Substitutions in a nanobody against a bacterial RelE/ParE family toxin

The target is a bacterial type II toxin-antitoxin system toxin of the RelE/ParE family.

Target sequence: MQIRWLPSAAEDLEGIHEYLSSNHPNYAARTIRAIYEAVQGLRRFPYRGRPTSEPGVRVMQLPRSPYLIFYRLHEGAIEVLYIRHGAQDNPL

Starting nanobody, numbered sequentially: QVQLQESGGGLVQPGGSLRLSCAASGTISRLFFMGWYRQAPGKERELVASIIGDSSTKYAESVEGRFTISRDNVKNTLYLQMNSLKPEDTAMYYCRDELWDSWGQGTQVTVSS

In silico complex, binder last:
């Protein structure tokens, strides 16, 4: 199953890296790699994320991270929609 | 889409140096999360180095201390500086945009006396 990063999700990932590089530089790369690997893991376990109130949209949380990864299964692919910080508003 | 083109490969003696370049084009490539991979004859393609942003780098153990990945955002180009080359570094080298899963066509590096 193919992974597609929507432009909005890619921008979120870059923004997270920029923020962490300024404020928590020791964790920036590690966090980005963890998000990336969690998304890659959806190829084996596409239903790992919980359903959300938005039809077809699932959410996955990294084990030791505040970030929530929103995705959907669409046209035989996993589409990464956006990434939110867990302290921010989200539609769970 | 992202298009990637490698250059700078060639024949070099053991102990020599090469700098590989990967020129990116397309509307969405910002070289945010990039990697260099290599494939020797009869072997699997393996990660050599990766970079996130400007400075978050990771290297295969076999090349650490000898190879340096970097990027130039003005030229939209990724680099791999390869020093102290060994015959076992002989391979086809590919750049990859990790987010877009885009590969270049490769550049051959041959290290022999």
């Amino acid at each position: 199953m193919q992974i597609r990063w929507l432009p909005s999700a890619a921008e979120d990932l870059e923004g997270i890296h920029e923020y962490l590089s300024s404020n928590h530089p020791n964790y920036a790369a590690r966090t980005i790699r963890a998000i990336y690997e969690a998304v890659q893991g959806l190829r084996r376990f596409p239903y790992r994320g919980r359903p959300t109130s938005e039809p077809g949209v699932r959410v996955m949380q990294l084990p030791r991270s505040p970030y929530l990864i929103f995705y959907r299964l669409h046209e035989g692919a996993i589409e990464v929609l956006y990434i939110r910080h867990g302290a921010q508003d989200n539609p769970l | 889409q992202v298009q990637l083109q490698e250059s700078g490969g060639g024949l070099v003696q053991p102990g020599g140096s090469l700098r590989l370049s990967c020129a990116a084009s397309g509307t969405i490539s910002r070289l945010f999360f990039m990697g260099w991979y290599r494939q020797a004859p009869g072997k699997e393609r393996e990660l050599v180095a990766s970079i996130i942003g400007d400075s978050s780098t990771k290297y295969a153990e076999s090349v650490e201390g000898r190879f340096t990945i970097s990027r130039d955002n003005v030229k939209n180009t990724l680099y791999l500086q390869m020093n102290s080359l060994k015959p076992e570094d002989t391979a086809m080298y590919y750049c990859r945009d990790e987010l877009w899963d885009s590969w270049g066509q490769g550049t051959q590096v041959t290290v022999s006396s």

All structures and binding outcomes here are computed predictions, untested by experiment.

Trial 1. Q: In the starting binder, our working design, F32 in CDR1 packs against target L13, E14, H17 and I32, while E98 in CDR3 contacts and hydrogen-bonds to target Y36. What do F32H and E98V do? A: Predicted binding is greatly reduced, and no reliable pose emerges. Two contact sites change together, so neither can be blamed alone.

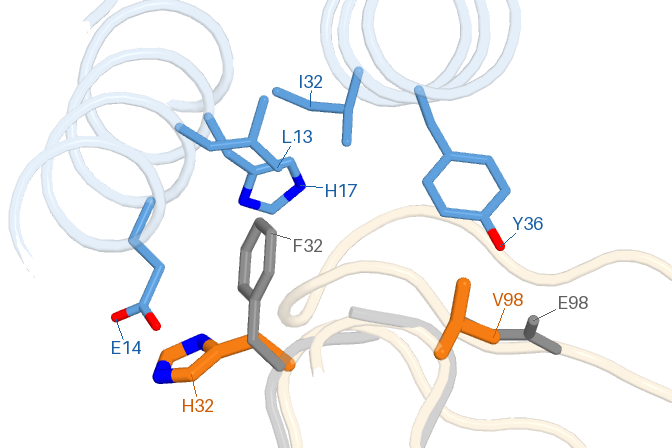
F32H and E98V overlaid on the earlier pose near target L13, E14, H17, I32 and Y36, with old side chains gray, new ones orange and target residues blue. In every panel, a dashed line is a polar contact in that particular model; only those that persist from model to model count as bonds in the text.

Trial 2. Q: What about F32N, at that same patch, with K58N in CDR2, where the lysine lies against target R33? A: Predicted binding is essentially unchanged, and the working design stays. N32 makes no lasting contact and N58 only grazes R33, but binder R30 gains a salt bridge to target E18. That bridge, or removing a positive charge beside R33, may offset the lost packing.

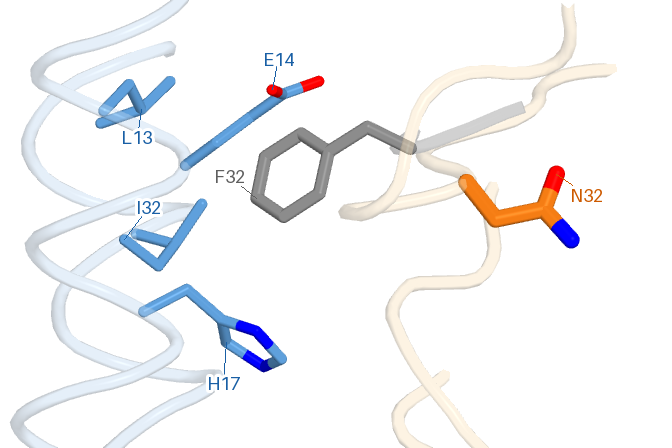
F32N beside target L13, E14, H17 and I32.

Trial 3. Q: Binder S56 in CDR2 brushes target H17, A29 and R33. How does S56G fare? A: Predicted binding is improved, and this becomes the working design. The backbone of G56 hydrogen-bonds to R33, perhaps because glycine lets the loop settle more freely against the helix.

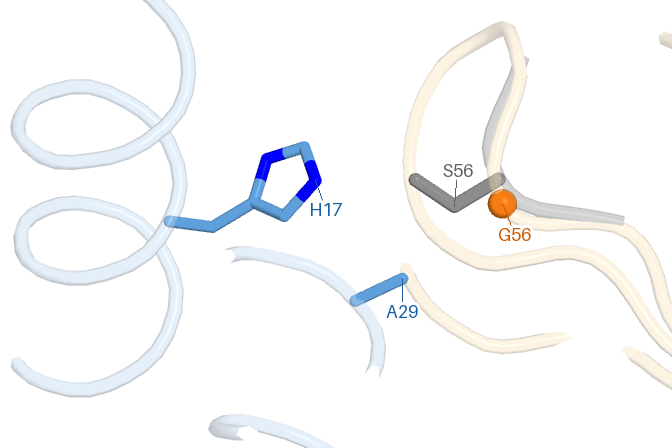
S56G near target H17 and A29.

Trial 4. Q: Binder R30 in CDR1 forms a salt bridge with target E14. What happens when R30I joins F32H at the neighboring patch? A: The predicted effect is strongly negative. I30 rests on target A10 and E14, H32 has no stable contact, and binder L31 takes over L13, E14 and H17. Binder L99 loses target L13 and Y36. The new packing apparently cannot repay the combined loss of a charge pair and established contacts.

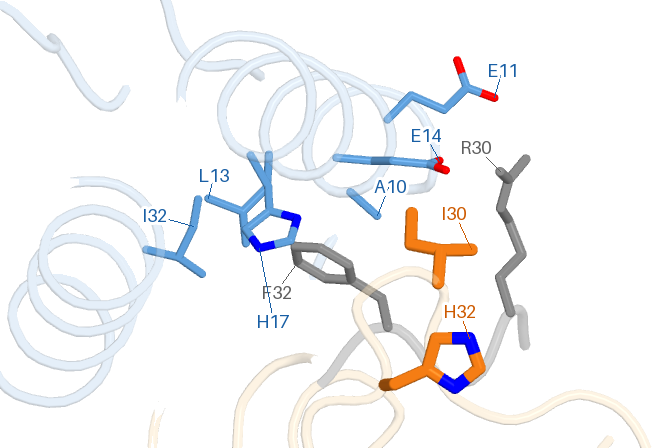
R30I and F32H with target A10, E11, L13, E14, H17 and I32.

Trial 5. Q: In CDR1, I28 skims target P7 and F33 packs against target Y36, the hydrogen-bond partner of binder E98. What follows from I28G, F33L and E98F? A: The variant is far inferior by the score and docks differently. G28 makes no consistent contact, L33 just reaches target I32, and F98 sits on target H17. Changing both partners of Y36 may unseat the binder, though no single substitution is isolated.

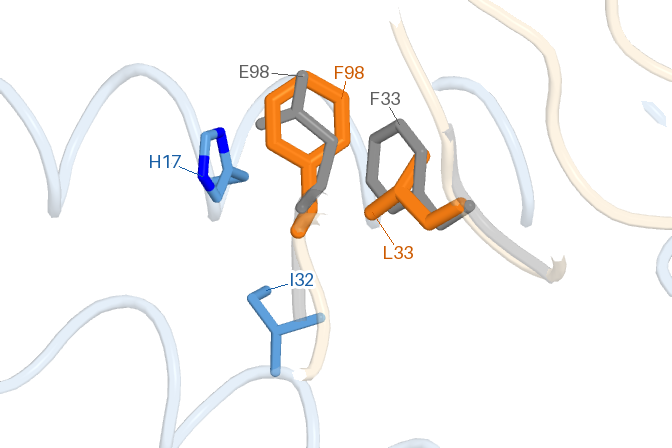
E98F and F33L near target H17 and I32, with the old binder overlaid on the new pose.

Trial 6. Q: Binder I52 in CDR2 nestles against target H17, I32 and R33. What does its isomer do in I52L? A: Predicted binding is sharply reduced. L52 keeps H17 and I32 but loses R33. Leucine branches farther from the backbone than isoleucine, so shape probably matters here as well as hydrophobicity.

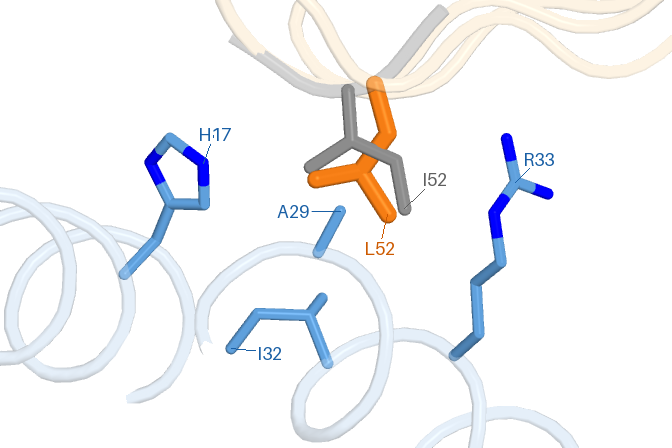
I52L among target H17, A29, I32 and R33.

Trial 7. Q: Binder S55 in CDR2 lightly touches target P25. What is the effect of S55Y? A: The predicted effect is large and negative. The binder adopts another pose, with Y55 against target P7. The ring may be too bulky for the original arrangement.

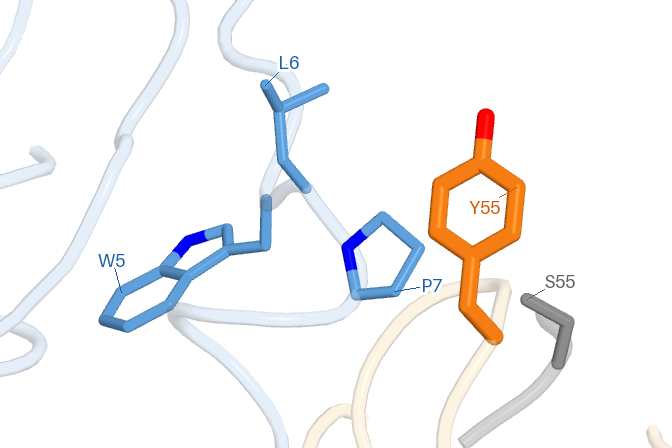
S55Y near target W5, L6 and P7, with the old binder overlaid on the new pose.

Trial 8. Q: Binder I28 grazes target P7, F33 leans on target Y36, and the G56 backbone bonds to target R33. How do I28G, F33L and G56S fare together? A: Predicted binding is much reduced. G28 has no lasting contact, L33 still meets Y36 and S56 keeps the backbone bond, but binder L99 loses Y36. Leucine at 33 may support the packing around this tyrosine less well than a ring, although the other substitutions could contribute.

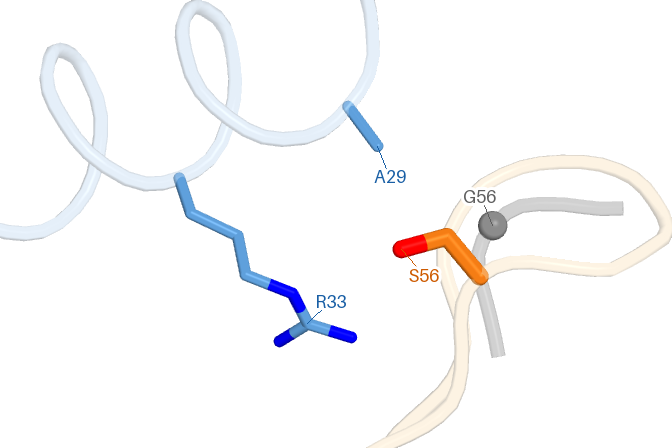
G56S beside target A29 and R33.

Trial 9. Q: Binder F32 and I52 share target H17 and I32, and binder F33 contacts target Y36. What comes of F32E, F33L and I52K? A: This combination is far inferior by the score, with no dependable pose. Plausibly, glutamate near target E14 and lysine near target R33 bring like charges together while removing hydrophobic packing.

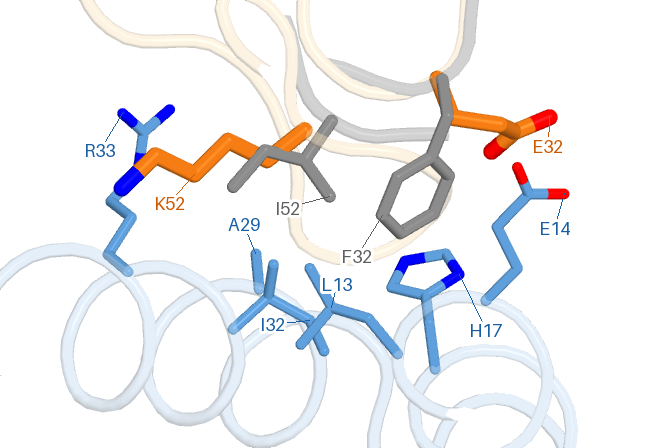
F32E and I52K overlaid on the earlier pose near target L13, E14, H17, A29, I32 and R33.

Trial 10. Q: Binder D54 in CDR2 has no regular target contact, while E98 touches and hydrogen-bonds to target Y36. What do D54A and E98F bring? A: The predicted effect is positive, and both enter the working design. A54 remains out of contact. F98 packs against Y36 and binder R96 now supplies a hydrogen bond to it, while binder L99 loses that contact. An aromatic neighbor with a separate polar partner may suit tyrosine well, but D54A could share the credit.

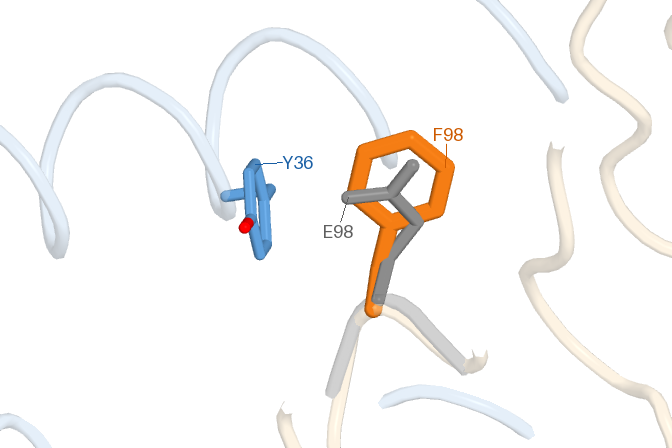
E98F beside target Y36.

Trial 11. Q: What if F32G alone removes the binder ring that covers target L13, E14, H17 and I32? A: Predicted binding is greatly reduced. The pose shifts, leaving G32 in faint contact with target Y36. Since asparagine is tolerated in trial 2, alongside K58N, lost packing may be only part of the cause; glycine could also loosen CDR1.

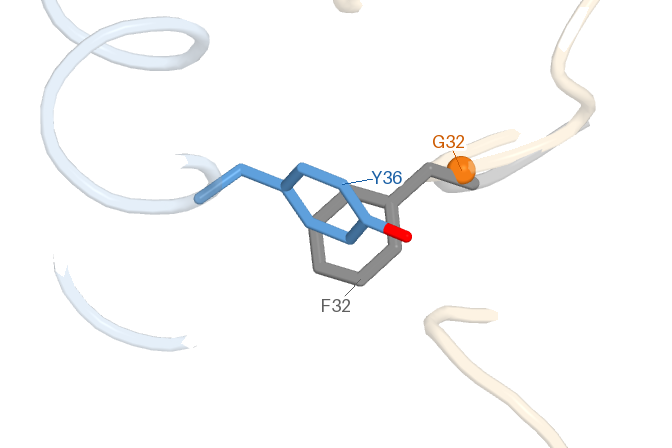
F32G near target Y36, with the old binder overlaid on the new pose.

Trial 12. Q: Binder F33 and F98 both contact target Y36, and I52 touches target H17, A29, I32 and R33. How do F33W, I52R and F98L fare? A: The predicted effect is heavily negative, and no pose can be trusted. Arginine might repel target R33, and resizing both rings might spoil the fit around Y36, but these causes cannot be separated.

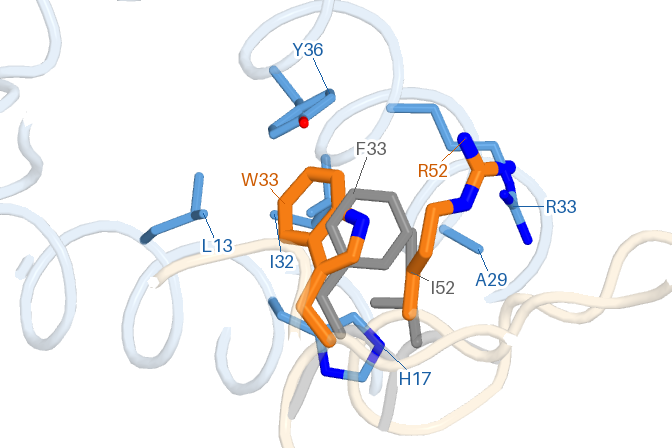
I52R and F33W overlaid on the earlier pose near target L13, H17, A29, I32, R33 and Y36.

Trial 13. Q: Binder G56 hydrogen-bonds to target R33 through its backbone. What does G56S do by itself? A: Predicted binding is about unchanged, so the working design keeps glycine. S56 hydrogen-bonds to target H17 instead, and one bond seems to replace the other. The advantage of glycine in trial 3 thus appears to depend on the surrounding sequence.

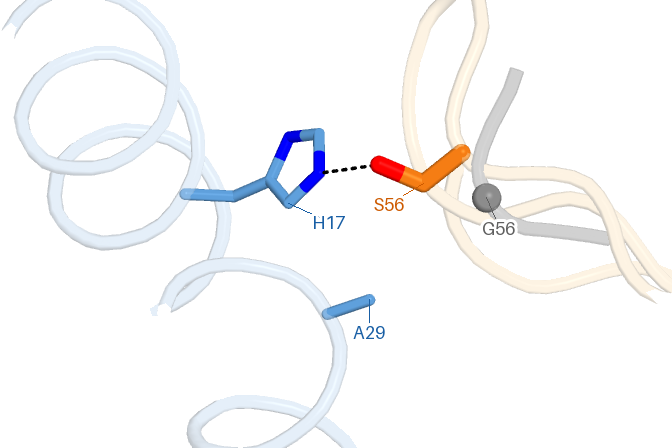
G56S near target H17 and A29.

Trial 14. Q: Binder I28 now has no persistent contact, G56 bonds to target R33, and W100 in CDR3 packs against target W5 and A10. What results from I28G, G56S and W100L? A: The variant is superior by the score and becomes the working design. Neither G28 nor L100 holds a contact, S56 bonds to target H17, and binder L99 loses A10. Binder D101 gains a salt bridge with target R43, possibly because a smaller residue at 100 lets CDR3 rearrange. No substitution earns sole credit, but tolerating I28G and G56S here casts suspicion on F33L in trial 8.

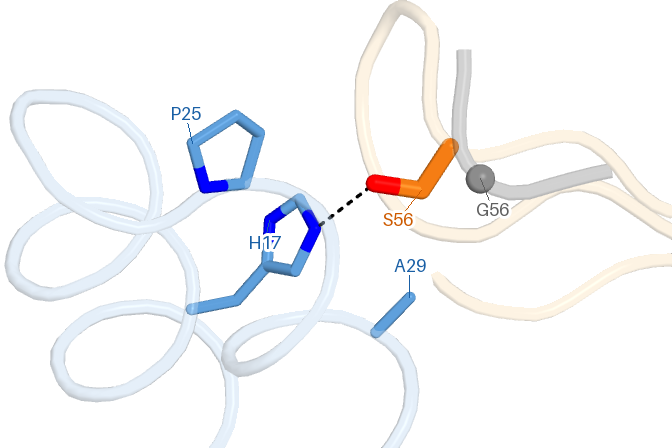
G56S with target H17, P25 and A29.

Trial 15. Q: Binder F32 still covers target L13, E14, H17 and I32, while T57 in CDR2 grazes target R33. What do F32Q and T57V do? A: Predicted binding is strongly reduced, with no credible pose. Glutamine may suit this partly hydrophobic patch poorly, but the earlier tolerance of asparagine leaves that uncertain, and T57V may contribute.

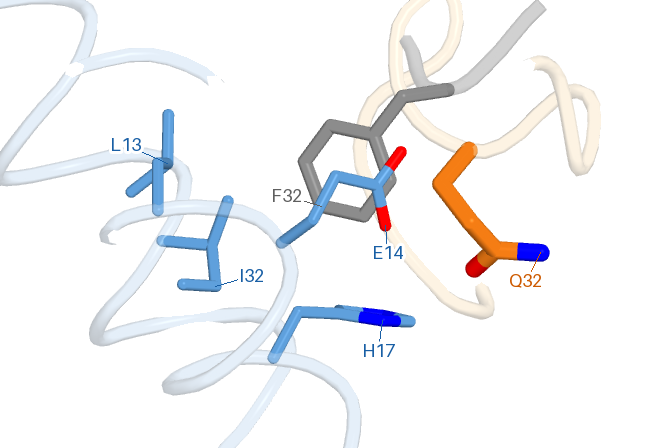
F32Q beside target L13, E14, H17 and I32.

Trial 16. Q: Binder I52 contacts target H17, I32 and R33. How does I52L behave in the present working design? A: It is far inferior by the score. The binder docks differently, with L52 on target A10 and L13. A loss in two backgrounds supports a preference for the shape of isoleucine.

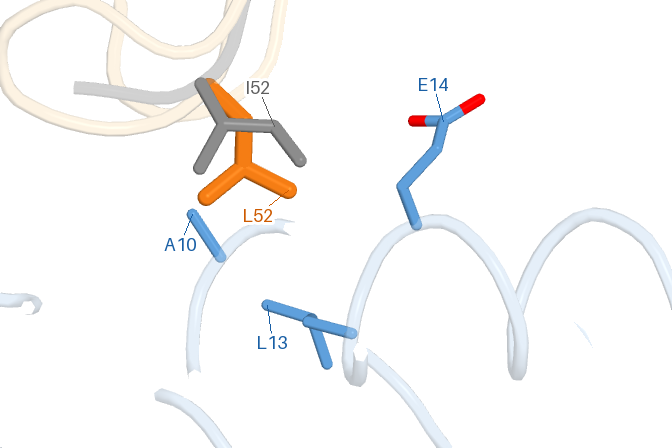
I52L near target A10, L13 and E14, with the old binder overlaid on the new pose.

The best design comes from trial 14 and differs from the start by I28G, D54A, E98F and W100L. Its predicted binding is greatly improved, and its interface is modelled with confidence.

Final sequence: QVQLQESGGGLVQPGGSLRLSCAASGTGSRLFFMGWYRQAPGKERELVASIIGASSTKYAESVEGRFTISRDNVKNTLYLQMNSLKPEDTAMYYCRDFLLDSWGQGTQVTVSS

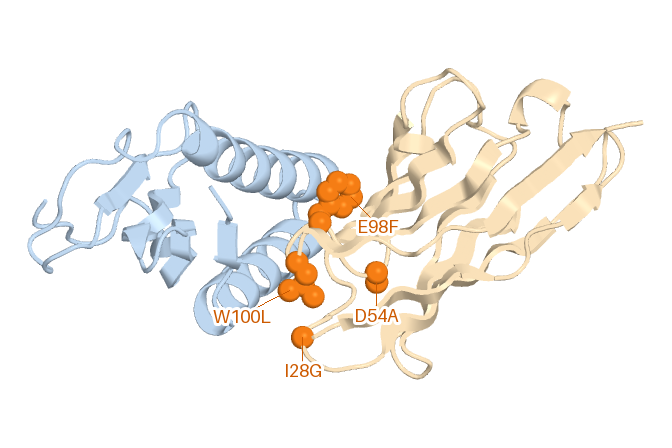
The final complex, with the target pale blue, the binder pale orange and side chains that differ from the start as orange spheres.

What does this target want from a binder? The predictions favor hydrophobic packing on its helices, with F32 over target L13, E14, H17 and I32, and isoleucine specifically at 52 against target H17, I32 and R33. They favor surrounding target Y36 with the rings of F33 and F98 and a hydrogen bond from R96, while L99 spans target W5, L13 and Y36. Polar contacts complete the modelled interface: binder R30 pairs with target E14, D101 with target R43, S50 with target R33 and S56 with target H17.

The predictions accept glycine or serine at binder position 56 and do not require tryptophan at 100. They disfavor leucine at 52, tyrosine at 55 and glycine at 32. Charged residues at 52, replacements for F33 and most polar residues tried at 32 also look risky, though that evidence comes only from combined substitutions.